# Side-chain replacements in a minibinder against the arginine repressor

The target is the arginine repressor.

Target sequence: MTENLTRAFKELLNQERFGSQSEIVDALKKQGFTGINQSKISRMLSKFGAVRTRNTKMEMVYCLPNELSVPNTSSPLKNLVLDVDHNAMLIVIKTTPGAAQLIARLLDSIGKSEGILGTIAGDDTIFVTPTNNKPIDELLQNIQRLFENTL

Starting binder: SRARFLRILRLLREDLARNRRAYQHWANIVRRIVNRRRGRRGQPPIVIDVDDEYGYYEDPPDYVSRDLQRRYLQARNRFFVNRHVVRSLEAQQ

This is the structural model for those sequences.
Amino acid sequence: MTENLTRAFKELLNQERFGSQSEIVDALKKQGFTGINQSKISRMLSKFGAVRTRNTKMEMVYCLPNELSVPNTSSPLKNLVLDVDHNAMLIVIKTTPGAAQLIARLLDSIGKSEGILGTIAGDDTIFVTPTNNKPIDELLQNIQRLFENTL
Amino acid sequence: SRARFLRILRLLREDLARNRRAYQHWANIVRRIVNRRRGRRGQPPIVIDVDDEYGYYEDPPDYVSRDLQRRYLQARNRFFVNRHVVRSLEAQQ
């Protein structure tokens, strides 16, 4: 990867205007980098730690973040759980997209000894049913404590 | 508890292979649709490498049906979350 290609790539991402890798390829080709392709762009995005974010026009675009120097000290599960609440019979957990089945599987692995009778998960929502002898308020607090702690 | 940590890690590693296969399945379907359209336009094909850190292919374009978009995105998100959590837990060992 040439120094000129790397500079041009970083400048494009700093514009926060490109939401697809094919757009980045096209822009670099217009600047004279005719050997560039999508596979090379994918590897450059990975190498430089690019992320997708919303720009000022609310479009999802690629950008280069500042390097983070702070280690993650919280549980990886804490950031996935958005809300935990209940009605009379069910605990409802809201998660980030794609996390519900993973979290429900973890809750099932804890099992009846902790008051979890069963779970149902969609993409971003989990229903949890308590055992008969576990007050639902107590189970909710135990689940919240589980997500607050490192595993 | 250390025993619970290891059981969870094992369960999530077992899930990872299945979630990778599901993502690969829907990625292949989306890739073929996108590349058919790109071929008609004289554009080079895209590649979707499911092991890429960025889930290489972005959101599917609007001409991919909403049902296929949803299935692809769900599989992608499940795999990425699963991989992220497994890697985070492994870093704590």

All structures and outcomes here are computed by a structure prediction model, and none is measured in the laboratory.

## 1. Position 81

The first variant replaces V with M at position 81, in the binder's second helix, where valine rests against target L80 and A99. The modelled interface deteriorates sharply, and the starting design remains the template. No reliable binding arrangement emerges, so crowding by the longer methionine is only a possible explanation.

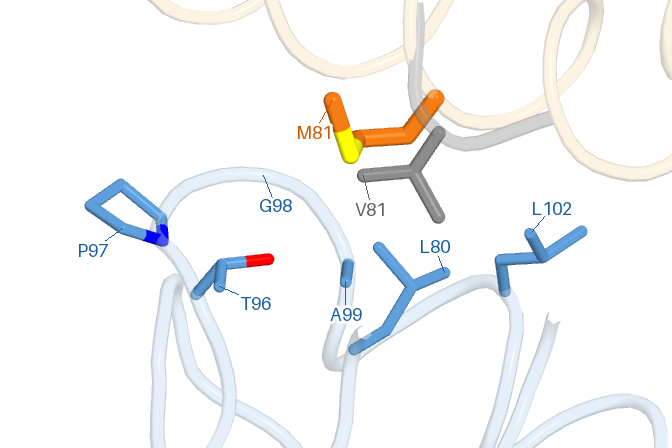
V to M at position 81 near target L80, A99 and L102, with the old side chain gray, the new one orange and target residues blue. Dashes in these pictures mark polar contacts in a single prediction; the text counts only contacts that most of the models share.

## 2. Positions 52 and 81

D to L at position 52 accompanies V to A at position 81. The binder's loop aspartate hydrogen-bonds to target S42, while the valine touches target L80 and A99. Predicted binding is reduced, and the template stands. Leucine cannot make the hydrogen bond, and alanine keeps only A99, although binder H84 now meets target L80. Either loss could be responsible.

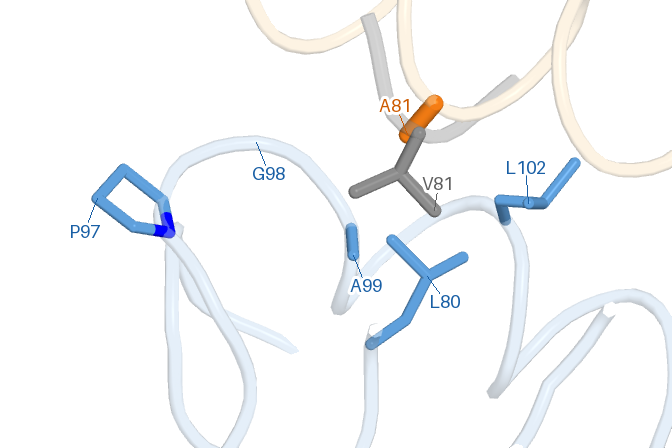
V to A at position 81, beside target L80 and A99.

## 3. Position 15

D to K at position 15, in the first helix, replaces a residue that forms a salt bridge with target R105. This variant comes out far behind in the prediction and is dropped. It has no dependable placement on the target, probably because the charge reversal turns attraction into repulsion.

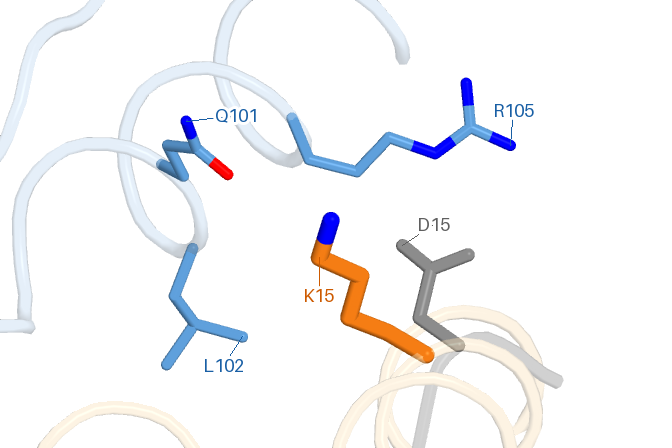
D to K at position 15, near target L102 and R105.

## 4. Positions 18 and 77

The replacements are R to Q at position 18 and N to Y at position 77. The arginine lies near the similarly charged target R105, and the asparagine, in the second helix, grazes target P97 and G98. By the model, this variant is much less likely to bind, and it is set aside. Its placement is uncertain. Tyrosine may be too bulky here, but the two effects cannot be separated.

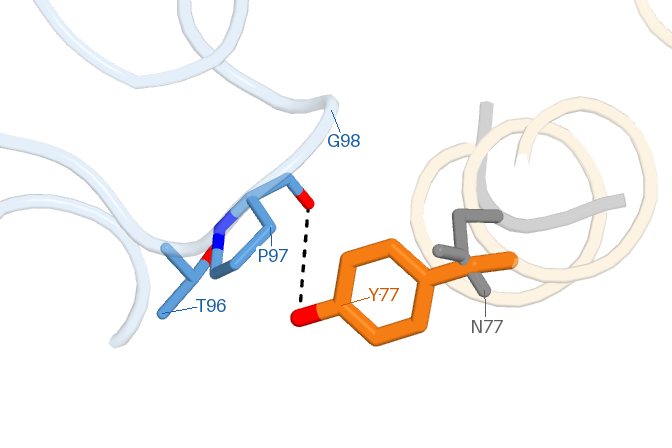
N to Y at position 77, near target T96, P97 and G98.

## 5. Positions 11 and 63

L to M at position 11 is paired with Y to W at position 63. The leucine, in the first helix, only brushes target R105 and S109, and the loop tyrosine has no lasting target contact. The modelled interface improves, and this variant becomes the template. M11 settles against target R105, binder V81 gains target G98, and W63 still lacks a stable contact. Flexible methionine may suit the aliphatic stem of arginine, though an indirect contribution from tryptophan remains possible.

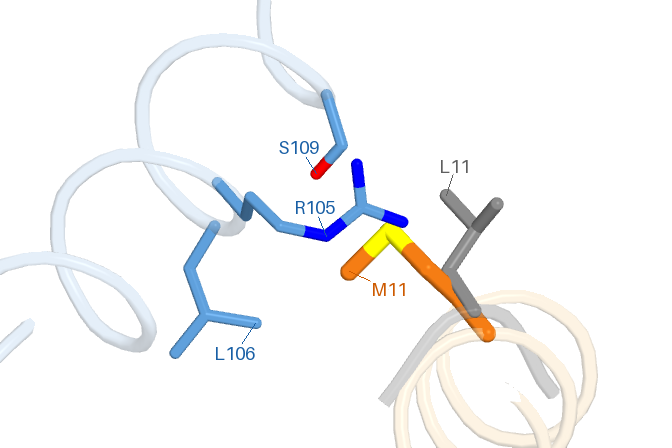
L to M at position 11, beside target R105, L106 and S109.

## 6. Positions 54 and 74

This variant combines Y to S at position 54 with Q to N at position 74. In the template, the loop tyrosine lies against target R43 and S46, and the helical glutamine hardly reaches target D123. Predicted binding is greatly reduced, so neither replacement is kept. The binder shifts, S54 holds no persistent contact, and N74 stays marginal. Loss of a large packing surface at position 54 is a plausible, unproven cause.

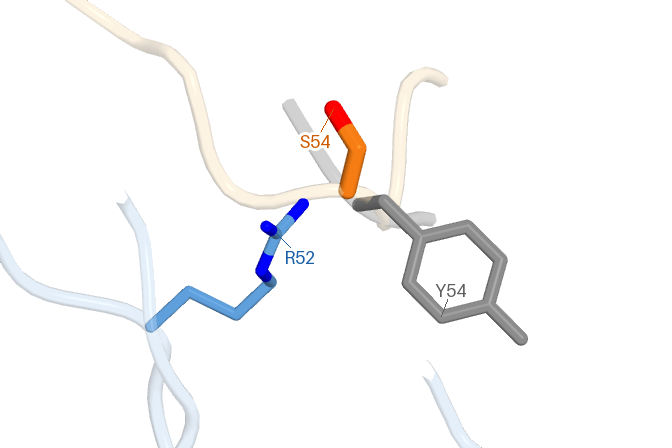
Y to S at position 54, with the old binder overlaid on the new pose and target R52 drawn.

## 7. Positions 54 and 58

Y to M at position 54 comes with E to Q at position 58. The tyrosine contacts target R43 and S46, while the loop glutamate touches target Q21 and hydrogen-bonds to the backbone of S22. Predicted binding is essentially unchanged, and the template is retained. As the binder shifts, M54 covers target S42, R43 and S46, Q58 disengages, and binder Y57 gains contacts with target Q21 and L45. The loop seems able to trade one contact for another.

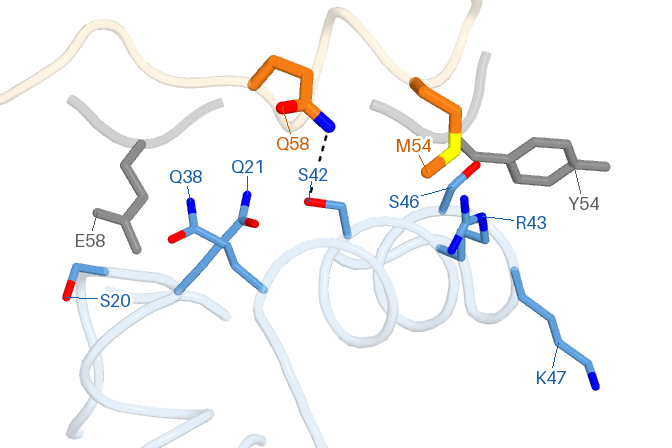
Y to M at position 54 and E to Q at position 58, with target Q21, S42, R43 and S46.

## 8. Positions 15 and 78

D to L at position 15 joins R to H at position 78. The aspartate pairs with target R105. The arginine, in the second helix, pairs with target D123 and touches G98 and Q101. The modelled interface deteriorates severely, and the variant is discarded. The model finds no convincing arrangement, plausibly because nonpolar leucine and short, mostly neutral histidine forfeit both salt bridges.

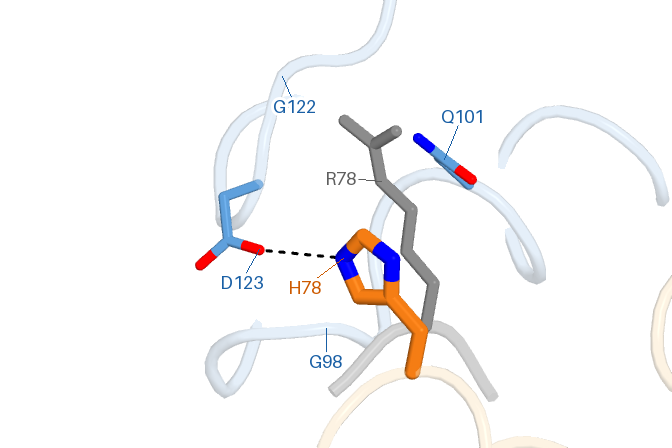
R to H at position 78, near target G98, Q101 and D123.

## 9. Position 89

L to F at position 89 alters the far end of the second helix, where leucine skims target P76. The replacement is expected to hurt and is not adopted. The binder shifts, F89 meets target P76 and L151, and binder M11 gains target L106. These added contacts do not explain the decline.

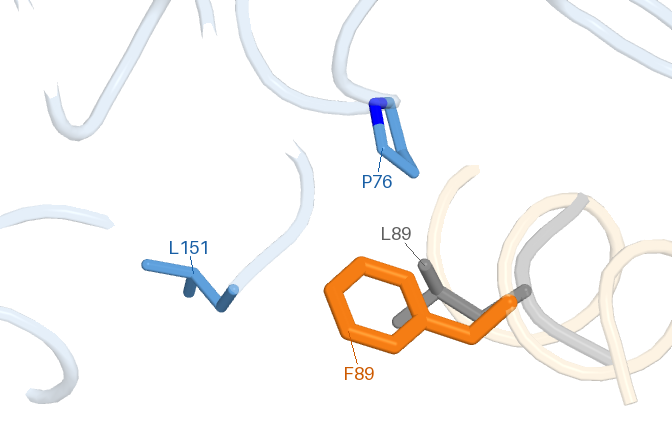
L to F at position 89 near target P76 and L151, with the old binder overlaid on the new pose.

## 10. Position 89

L to Q at position 89 replaces the same leucine, lightly in touch with target P76. The variant comes out behind in the prediction, so leucine stays. Q89 only grazes target P76, T150 and L151. In the shifted complex, binder F5 gains target L151 while binder V81 loses target G98. A polar amide may offer little to this largely nonpolar patch.

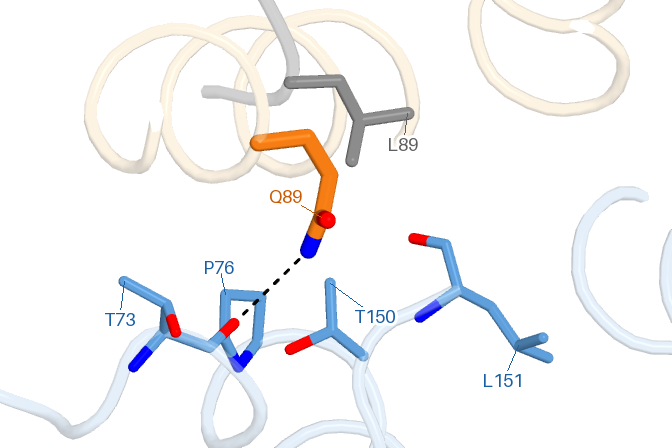
L to Q at position 89, near target P76, T150 and L151.

## 11. Positions 12 and 89

L to F at position 12 is combined with L to Y at position 89. L12, in the first helix, rests on target L102 and L106, and L89 skims target P76. Predicted binding is improved, and both replacements enter the template. F12 keeps both leucine partners, and Y89 lies against target P76 and L151. The binder shifts, adding a contact between its V85 and target L77 while losing others at its positions 54, 77 and 82. The rings may fill this nonpolar surface better together, but neither earns sole credit: F89 reached the same partners as Y89 without benefit.

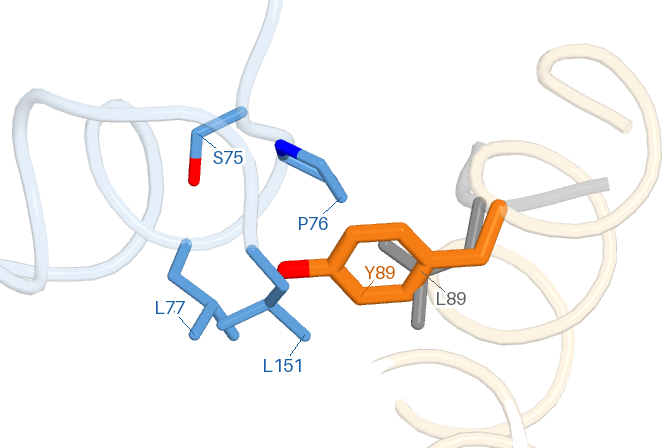
L to Y at position 89, beside target P76, L77 and L151.

## 12. Position 89

Y to V at position 89 removes the ring contacting target P76 and L151. The model finds this variant far less likely to bind, and tyrosine is kept. V89 retains only L151. Elsewhere, binder F12 and R78 gain contacts, but binder Y56 leaves target L45 and S46. Valine is probably too short to span the patch, although the phenylalanine result shows that reach alone is insufficient.

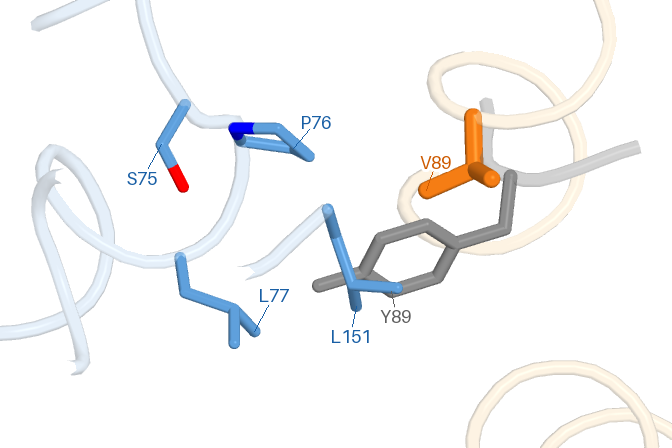
Y to V at position 89, beside target P76 and L151.

## 13. Position 77

N to D at position 77 puts a charge where asparagine lightly touches target P97 and G98. The variant comes out ahead in the prediction and becomes the template. D77 forms a salt bridge with target R52 and packs against P97. The binder's loop also rearranges: Y57 takes over target L45 and S46 from Y56 and hydrogen-bonds to the backbone of target A50. Since the side chain's size scarcely changes, charge is the likely cause, with attraction to R52 apparently outweighing repulsion from nearby target D123.

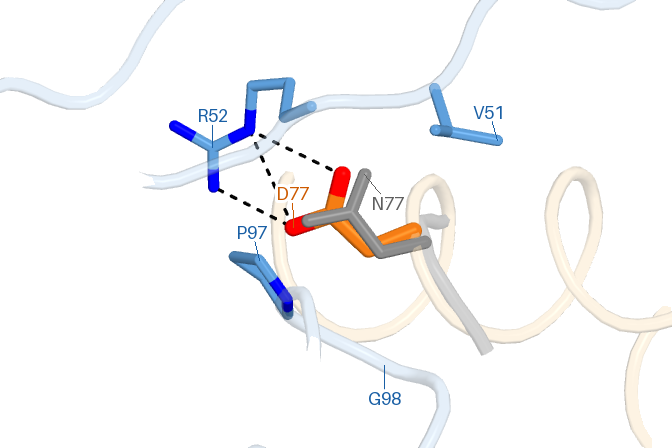
N to D at position 77, with target R52, P97 and G98.

## 14. Positions 59 and 78

The variant carries D to Q at position 59 and R to L at position 78. The loop aspartate hydrogen-bonds to target Q21 and Y62, and the arginine touches target G98 and pairs with D123. Predicted binding is strongly reduced, leaving the template in place. The binder docks differently, with Q59 disengaged and L78 against target L80, A99 and L102. This nonpolar packing apparently cannot make up for the two lost polar anchors.

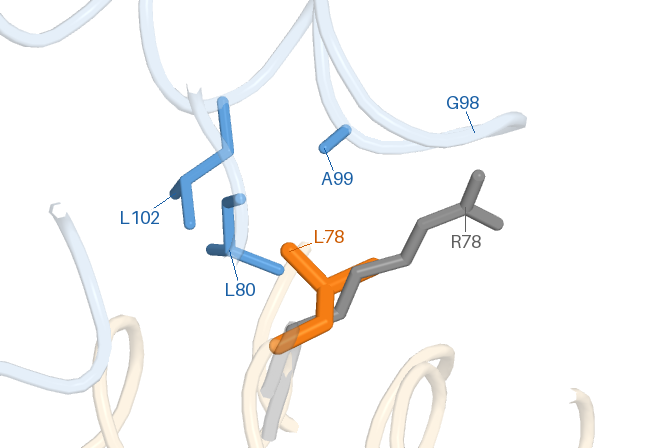
R to L at position 78 near target L80, A99 and L102, with the old binder overlaid on the new pose.

## 15. Positions 59 and 88

D to E at position 59 accompanies S to A at position 88. The aspartate hydrogen-bonds to target Y62 and to both the backbone and side chain of Q21. The serine, in the second helix, rests on target P76. The modelled interface deteriorates markedly, and the variant is rejected. A88 keeps its contact, but E59 loses the bond to the Q21 side chain, and binder E58 loses its bonds to target Q38 and S42. The longer acid may displace the loop, though alanine could also contribute.

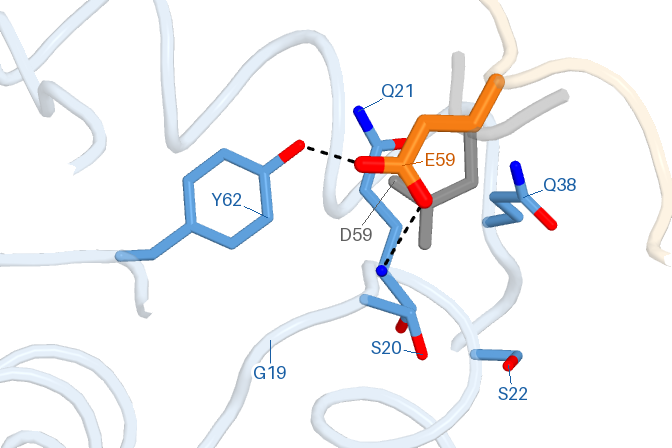
D to E at position 59, with target Q21, Q38 and Y62.

## 16. Positions 5 and 77

F to L at position 5 is paired with D to N at position 77. The phenylalanine, in the first helix, contacts target L151, and the aspartate pairs with target R52 and touches P97. Together the replacements are expected to hurt considerably, and neither is kept. L5 scarcely reaches L151, N77 loses the salt bridge, and binder Y57 loses contacts with target S42, L45 and S46. This agrees with variant 13 on the value of the charge, while the smaller residue at position 5 may add to the loss.

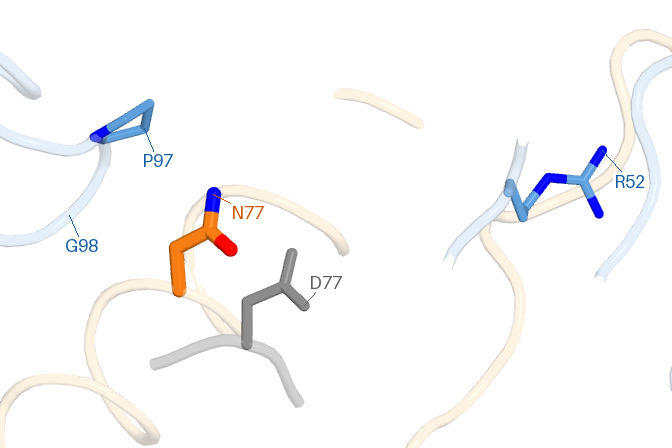
D to N at position 77, with target R52, P97 and G98.

## The resulting design

The best design is variant 13, which carries M11, F12, W63, D77 and Y89. It comes out far ahead of the starting binder in the prediction, with a confidently modelled interface.

Final sequence: SRARFLRILRMFREDLARNRRAYQHWANIVRRIVNRRRGRRGQPPIVIDVDDEYGYYEDPPDWVSRDLQRRYLQARDRFFVNRHVVRSYEAQQ

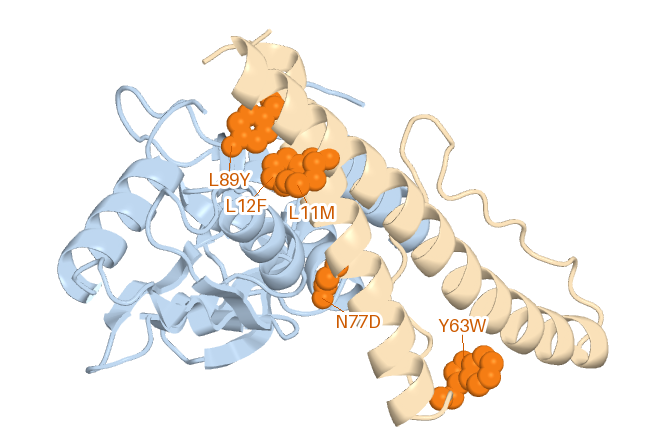
The final complex, with the target pale blue, the binder pale orange and the side chains that differ from the start as orange spheres.

## What the target wants

The predictions favor three salt bridges: binder D15 with target R105, D77 with target R52, and R78 with target D123. Single replacements support the first two, whereas R78 changes only in combination.

They also favor nonpolar packing around these charges. Binder F5, I8 and F12 cover target L102, L106 and L151, and M11 lies along target R105. Compact V81 sits by target L80 and A99, and Y89, in the presence of F12, spans target P76 and L151.

In the binder's loop, the modelled preference is for a sizeable side chain at position 54, Y57 against target L45 and S46, and a short acid at position 59 for target Q21 and Y62. The evidence here is less direct, since positions 54 and 59 change only alongside others and Y57 is never replaced.

The predictions argue against reversing or removing the paired charges, lengthening V81 to methionine, and shrinking Y89 to valine. Extra contacts alone do not ensure a better modelled interface.